# Fitting a minibinder to a Streptomyces anti-sigma factor antagonist

The chemical problem at this site was how to cover greasy side chains without stranding the polar ones among them. The target, an anti-sigma factor antagonist from Streptomyces, presented a mostly helical surface where leucines and valines lay beside arginines, amides and hydroxyls.

Target sequence: MPRPVGRPEVQLEQYALGGCWVVAVRGDLDFASLPPFRRALEDAGAAHPVVVLDAGAIGFADSSALNLLLGIHQTATLRVVSPSRRLARVLELTGTDRVFSVFPTVEGACS

Starting minibinder, 89 residues: QFSGRVSELVARKRDGDIRIEIYEEKDEKTGTVNIPVKLYNDSGQIEAKMPIELKKDAEQIIRTVLETLLNLTLADLEELAFLAPPERR

Every structure and outcome below reflects a computer's view of the interface, not a bench measurement.

## 1. Positions 53 and 80

With methionine in place of Glu53 and glutamate in place of Leu80, predicted binding trailed far behind that of the starting design. Binder Glu53, on strand 4, had met target Asn67, while Leu80, on helix 2, had rested against target Leu93 and Thr94. The variant could not be placed reliably. Burying a charge at 80 was a plausible cause, though the swaps were not separated.

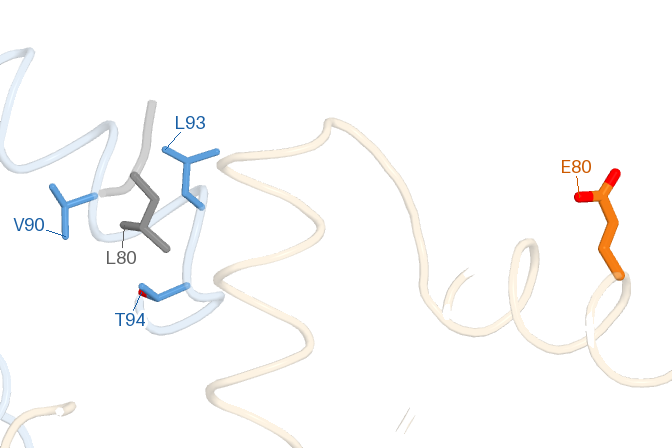
Glutamate (orange) in place of Leu80 (gray), overlaid on the earlier pose, with target Val90, Leu93 and Thr94 in blue. Throughout, dashed lines are the polar contacts of just the one model drawn; a bond that most other predictions lack is treated as absent in the text.

## 2. Positions 53, 61, 69 and 83

The form with arginine in place of both Glu53 and Leu69, leucine in place of Ile61 and isoleucine in place of Leu83 was predicted to grip far less tightly than the running best. Binder Ile61 had touched target Val99, Leu69 had grazed target Leu93, and Leu83 had nestled among target Arg86, Arg89 and Val90. No dependable complex emerged, perhaps because the added arginines faced an already arginine-rich surface.

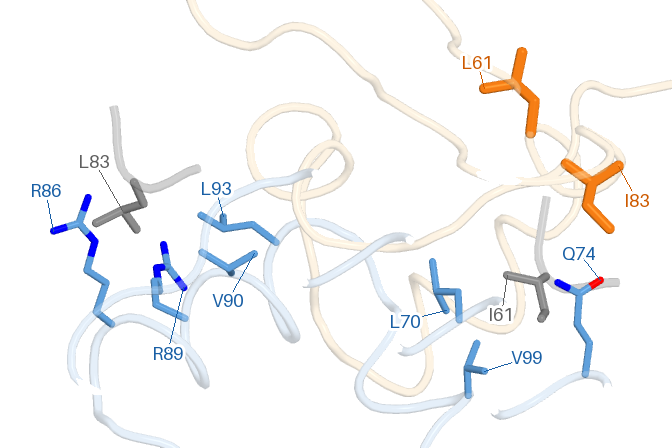
Isoleucine in place of Leu83 and leucine in place of Ile61, on the earlier pose, with target Arg86, Arg89, Val90 and Val99.

## 3. Positions 52, 53, 55 and 83

The binder with serine in place of Ile52, glutamine in place of Glu53, leucine in place of Lys55 and phenylalanine in place of Leu83 was expected to bind far less avidly than the running best. The first three positions had run along target Asn67, Leu70 and Gln74. A rigid ring may have fitted poorly at 83, but the binding geometry was too uncertain to tell.

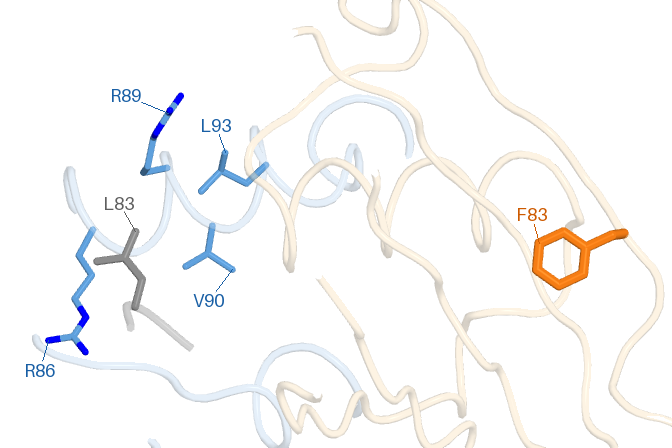
Phenylalanine in place of Leu83, on the earlier pose, with target Arg86, Arg89, Val90 and Leu93.

## 4. Position 76

Putting serine in place of Asp76 greatly loosened the running best's modelled grip. This helix 2 aspartate had formed a salt bridge with target Arg89 and leaned on target Leu93, and without it no convincing arrangement appeared. As a lone swap, it suggested that a small neutral hydroxyl could not stand in for negative charge near that arginine.

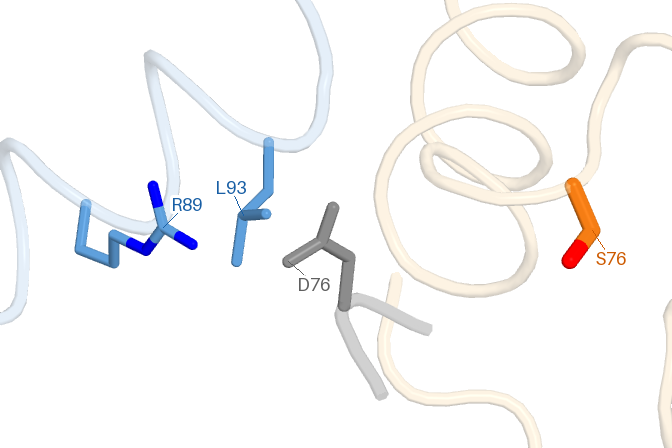
Serine in place of Asp76, on the earlier pose, with target Arg89 and Leu93.

## 5. Positions 57, 64, 76 and 86

With glycine in place of Asp57, isoleucine in place of Thr64, alanine in place of Asp76 and histidine in place of Pro86, computed binding fell far short of the running best's. Binder Thr64 had lain against target Arg98, while positions 57 and 86 had offered little contact. The new contacts were unresolved, but step 4 suggested that losing the acid at 76 could have been enough.

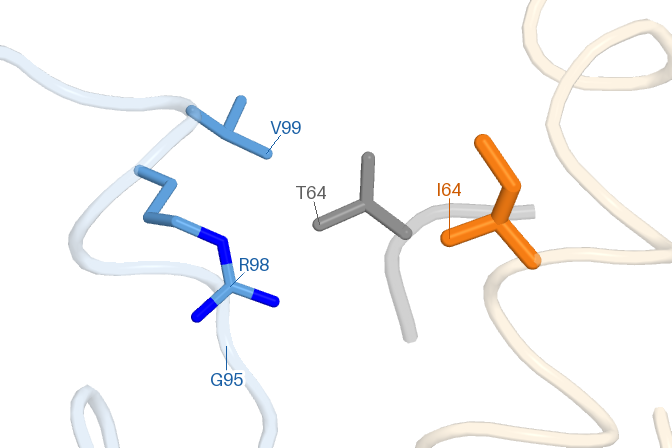
Isoleucine in place of Thr64, on the earlier pose, with target Gly95, Arg98 and Val99.

## 6. Position 20

The form with valine in place of Ile20 was predicted to grip more tightly, and it became the running best. Neither residue at this strand 2 position made steady contact with the target, although elsewhere binder Glu87 gained a contact with target Phe31. Trimming one carbon may have let the fold settle differently, but the contacts offered no direct explanation.

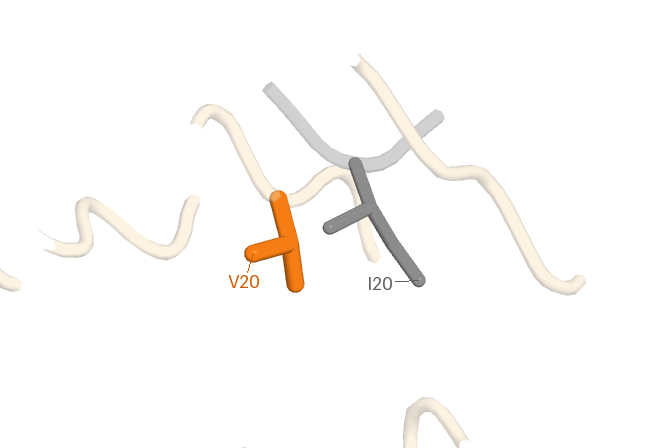
Valine in place of Ile20, with no target residue near enough to draw.

## 7. Positions 80 and 86

The binder with tryptophan in place of Leu80 and tyrosine in place of Pro86 was expected to bind much less avidly than the running best. Binder Leu80 had fitted against target Val90, Leu93 and Thr94, whereas Pro86 had only brushed target Ser63. The variant found no clear seat, possibly because the indole was too bulky for that patch.

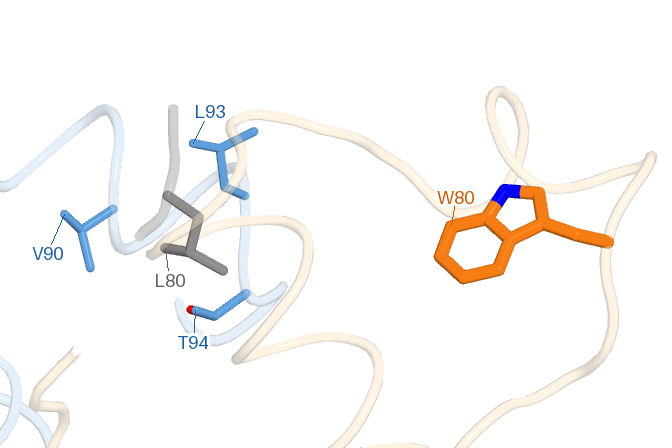
Tryptophan in place of Leu80, on the earlier pose, with target Val90, Leu93 and Thr94.

## 8. Positions 57 and 89

Grafting in threonine in place of Asp57 and glutamine in place of the binder's Arg89 sharply loosened the predicted grip. Both sat in loops, the first with no lasting target contact and the second just skimming target Phe31. Such sparse contacts did not explain why the complex became uncertain.

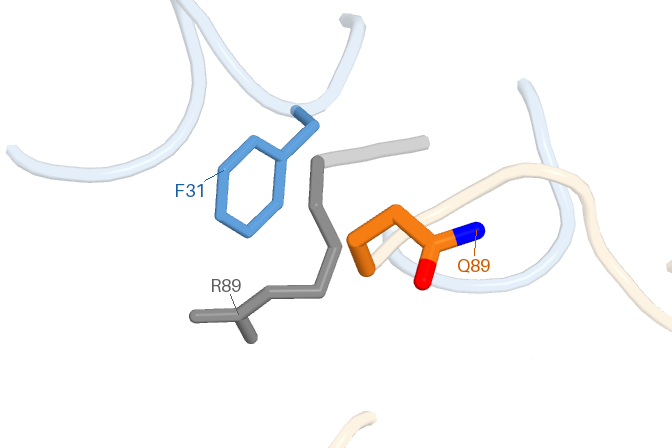
Glutamine in place of binder Arg89, on the earlier pose, with target Phe31.

## 9. Position 53

With leucine in place of Glu53, modelled binding lagged far behind that of the running best. The glutamate had lain against target Asn67 and hydrogen-bonded to it through the backbone. Leucine has the same backbone atoms, yet gave no trustworthy placement. Its branched, greasy side chain may have suited this polar spot poorly.

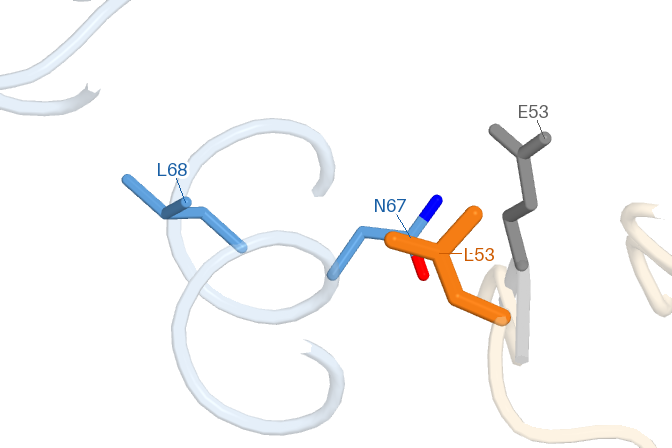
Leucine in place of Glu53, with target Asn67 and Leu68.

## 10. Positions 53 and 83

The form with aspartate in place of Glu53 and lysine in place of Leu83 was computed to grip far less tightly. Aspartate shortened the side chain beside target Asn67, and lysine brought positive charge to where leucine had met target Arg86 and Arg89. Repulsion was a reasonable guess, with no settled structure to check it against.

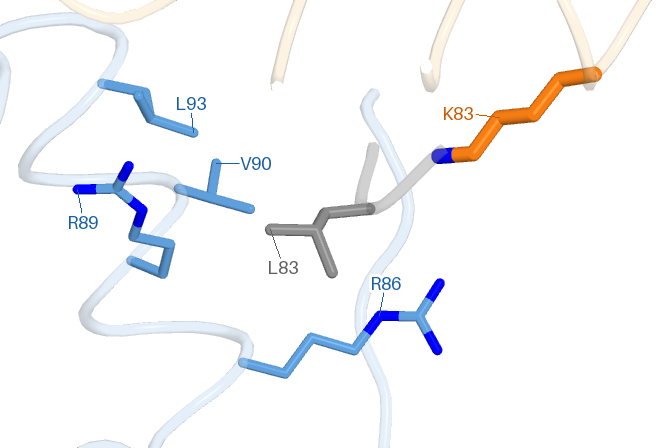
Lysine in place of Leu83, on the earlier pose, with target Arg86, Arg89, Val90 and Leu93.

## 11. Positions 64, 83, 86 and 87

The binder with valine in place of Thr64, proline in place of Leu83, leucine in place of Pro86 and lysine in place of Glu87 was expected to bind less avidly than the running best. Binder Val64 gained packing against target Gly95 and Val99. However, Pro83 only grazed target Arg86, giving up leucine's backbone hydrogen bond to it and the contacts with target Arg89 and Val90.

The following loop also let go: binder Ala84 left target Val90, Pro85 left target Asp62 and Ser63, and Lys87 did not hold target Phe31. Proline may have distorted the end of helix 2, although the loop swaps could also have contributed.

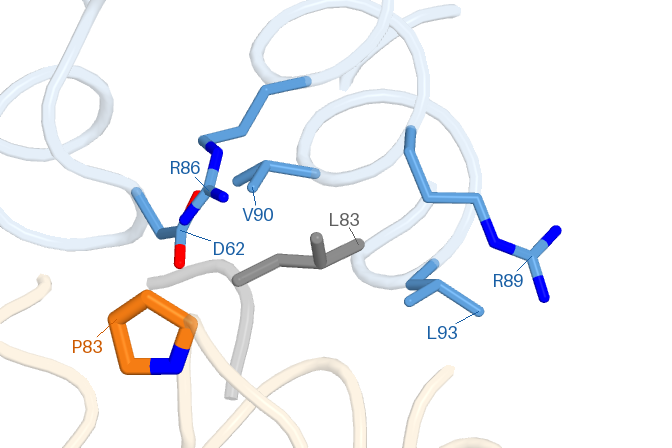
Proline in place of Leu83, with target Asp62, Arg86, Arg89, Val90 and Leu93.

## 12. Positions 55, 58, 79 and 85

With methionine in place of Lys55, leucine in place of Ala58, glutamine in place of Glu79 and isoleucine in place of Pro85, predicted binding fell far below the running best's. Binder Lys55 and Ala58 had touched target Gln74, Glu79 had salt-bridged target Arg89, and the Pro85 backbone had hydrogen-bonded to target Ser63. No credible complex remained, with the lost charge and lost loop rigidity both suspects.

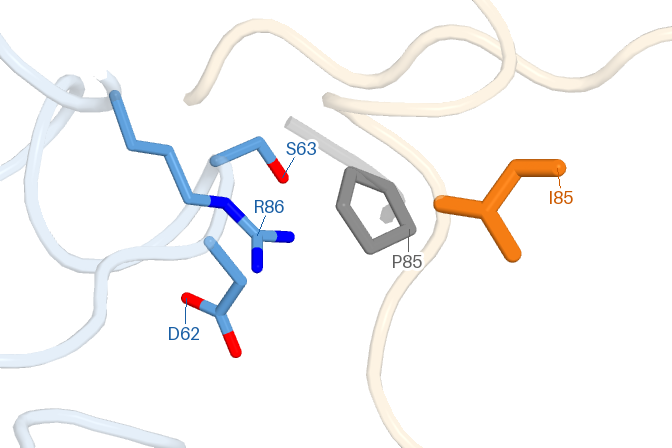
Isoleucine in place of Pro85, on the earlier pose, with target Asp62, Ser63 and Arg86.

## 13. Positions 52, 54, 83 and 86

The form with tyrosine in place of Ile52, isoleucine in place of Leu54, lysine in place of Leu83 and valine in place of Pro86 was modelled as gripping much less tightly. Binder Ile52 and Leu54 had both covered target Leu70, and their replacements could not be located with confidence. Lysine at 83 again suggested a charge clash, but it was never tried alone.

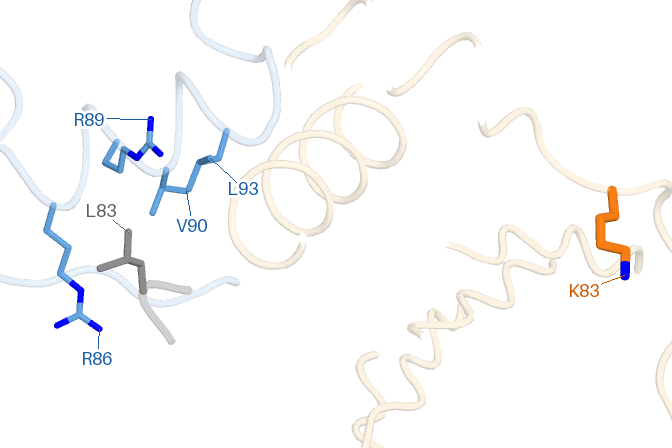
Lysine in place of Leu83, on the earlier pose, with target Arg86, Arg89, Val90 and Leu93.

## 14. Positions 18 and 51

Grafting in aspartate in place of Ile18 and threonine in place of Pro51 improved the predicted grip, and both swaps were carried forward. Position 18 had no steady target contact before or after. Binder Thr51 kept proline's backbone hydrogen bond to target Asn67 and added packing there, while the Glu53 backbone switched from that asparagine to target Gln74. Binder Thr64 settled against target Arg98, and Pro85 slipped off target Asp62. Removing proline may have relaxed strand 4, though neither swap was isolated.

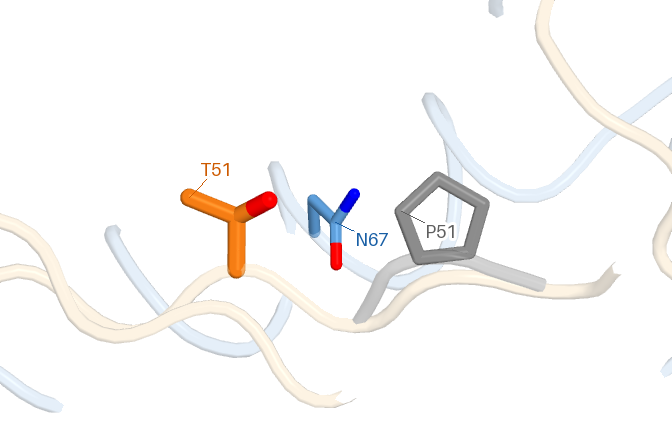
Threonine in place of Pro51, with the old binder laid onto the new pose beside target Asn67.

## 15. Positions 53 and 82

With methionine in place of Glu53 and valine in place of Phe82, computed binding resembled that of the running best, and neither swap was kept. Binder position 53 lost its hydrogen bond to target Gln74, while position 82 still only brushed target Arg86. Renewed contacts from binder Pro85 to target Asp62 and Ser63 may have compensated. Glutamate at 53 thus seemed dispensable in this background.

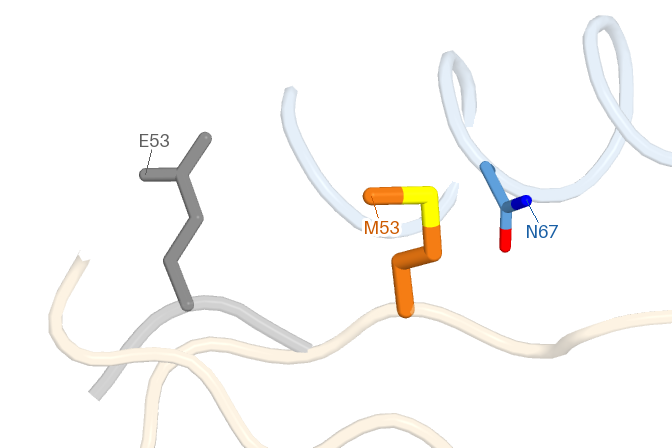
Methionine in place of Glu53, with the old binder laid onto the new pose beside target Asn67.

## 16. Positions 55, 65, 76 and 87

The binder with proline in place of both Lys55 and Glu87, isoleucine in place of Val65 and glutamate in place of Asp76 was expected to bind more avidly than the running best, and all four swaps were kept. Binder Pro55 still touched target Gln74, the larger Ile65 reached target Thr96, and Pro87 lay against target Asp62 and Ser64 instead of Phe31. Binder Glu76 stayed on target Leu93 but lost the salt bridge, so that particular pairing appeared optional.

Along strand 4, binder Ile52 took over from Met50 on target Thr94, and Glu53 returned from target Gln74 to Asn67, where binder Thr51 lost its packing. No single swap could be credited.

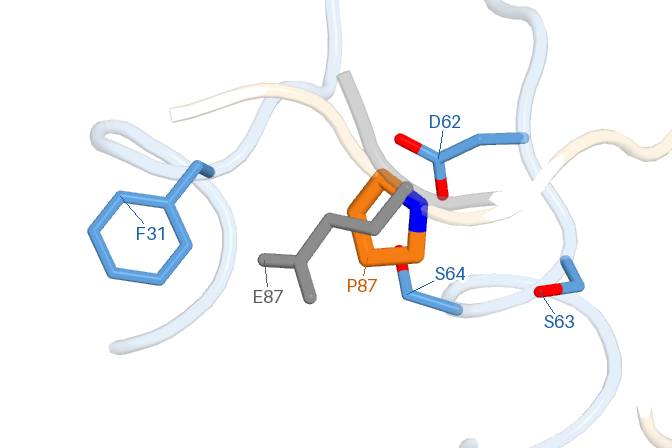
Proline in place of Glu87, with target Phe31, Asp62, Ser63 and Ser64.

## What this target wanted from a binder

The best design came from step 16 and was predicted to bind far better than the start, with a confidently modelled interface. It carried Asp18, Val20, Thr51, Pro55, Ile65, Glu76 and Pro87.

Final sequence: QFSGRVSELVARKRDGDDRVEIYEEKDEKTGTVNIPVKLYNDSGQIEAKMTIELPKDAEQIIRTILETLLNLTLAELEELAFLAPPPRR

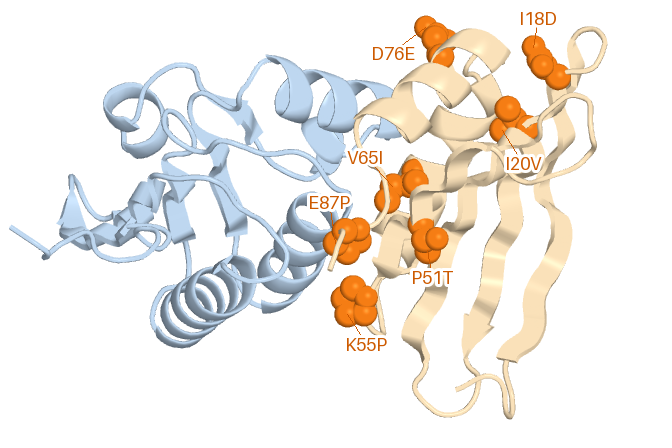
The final complex, with the target pale blue, the binder pale orange and side chains that differ from the start as orange spheres.

The predictions favored leucines at binder positions 80 and 83 over the patch around target Val90, with acids at 76 and 79 near target Arg89 and Leu93. On helix 1, they favored isoleucines at 61 and 65 and threonines at 64 and 68, covering the target from Thr94 to Val99. Strand 4 offered backbone hydrogen bonds from 51 and 53 to target Asn67, plus aliphatic side chains at 52 and 54 for target Thr94 and Leu70. Prolines at 85 and 87 met the target from Asp62 to Ser64, and valine at 20 helped from outside the interface.

The clearest things to avoid were serine at 76 and leucine at 53, each disfavored alone. Charge or bulk at 80, replacements for Leu83 and a neutral residue at 79 also appeared only in designs predicted to bind worse, though always alongside other swaps.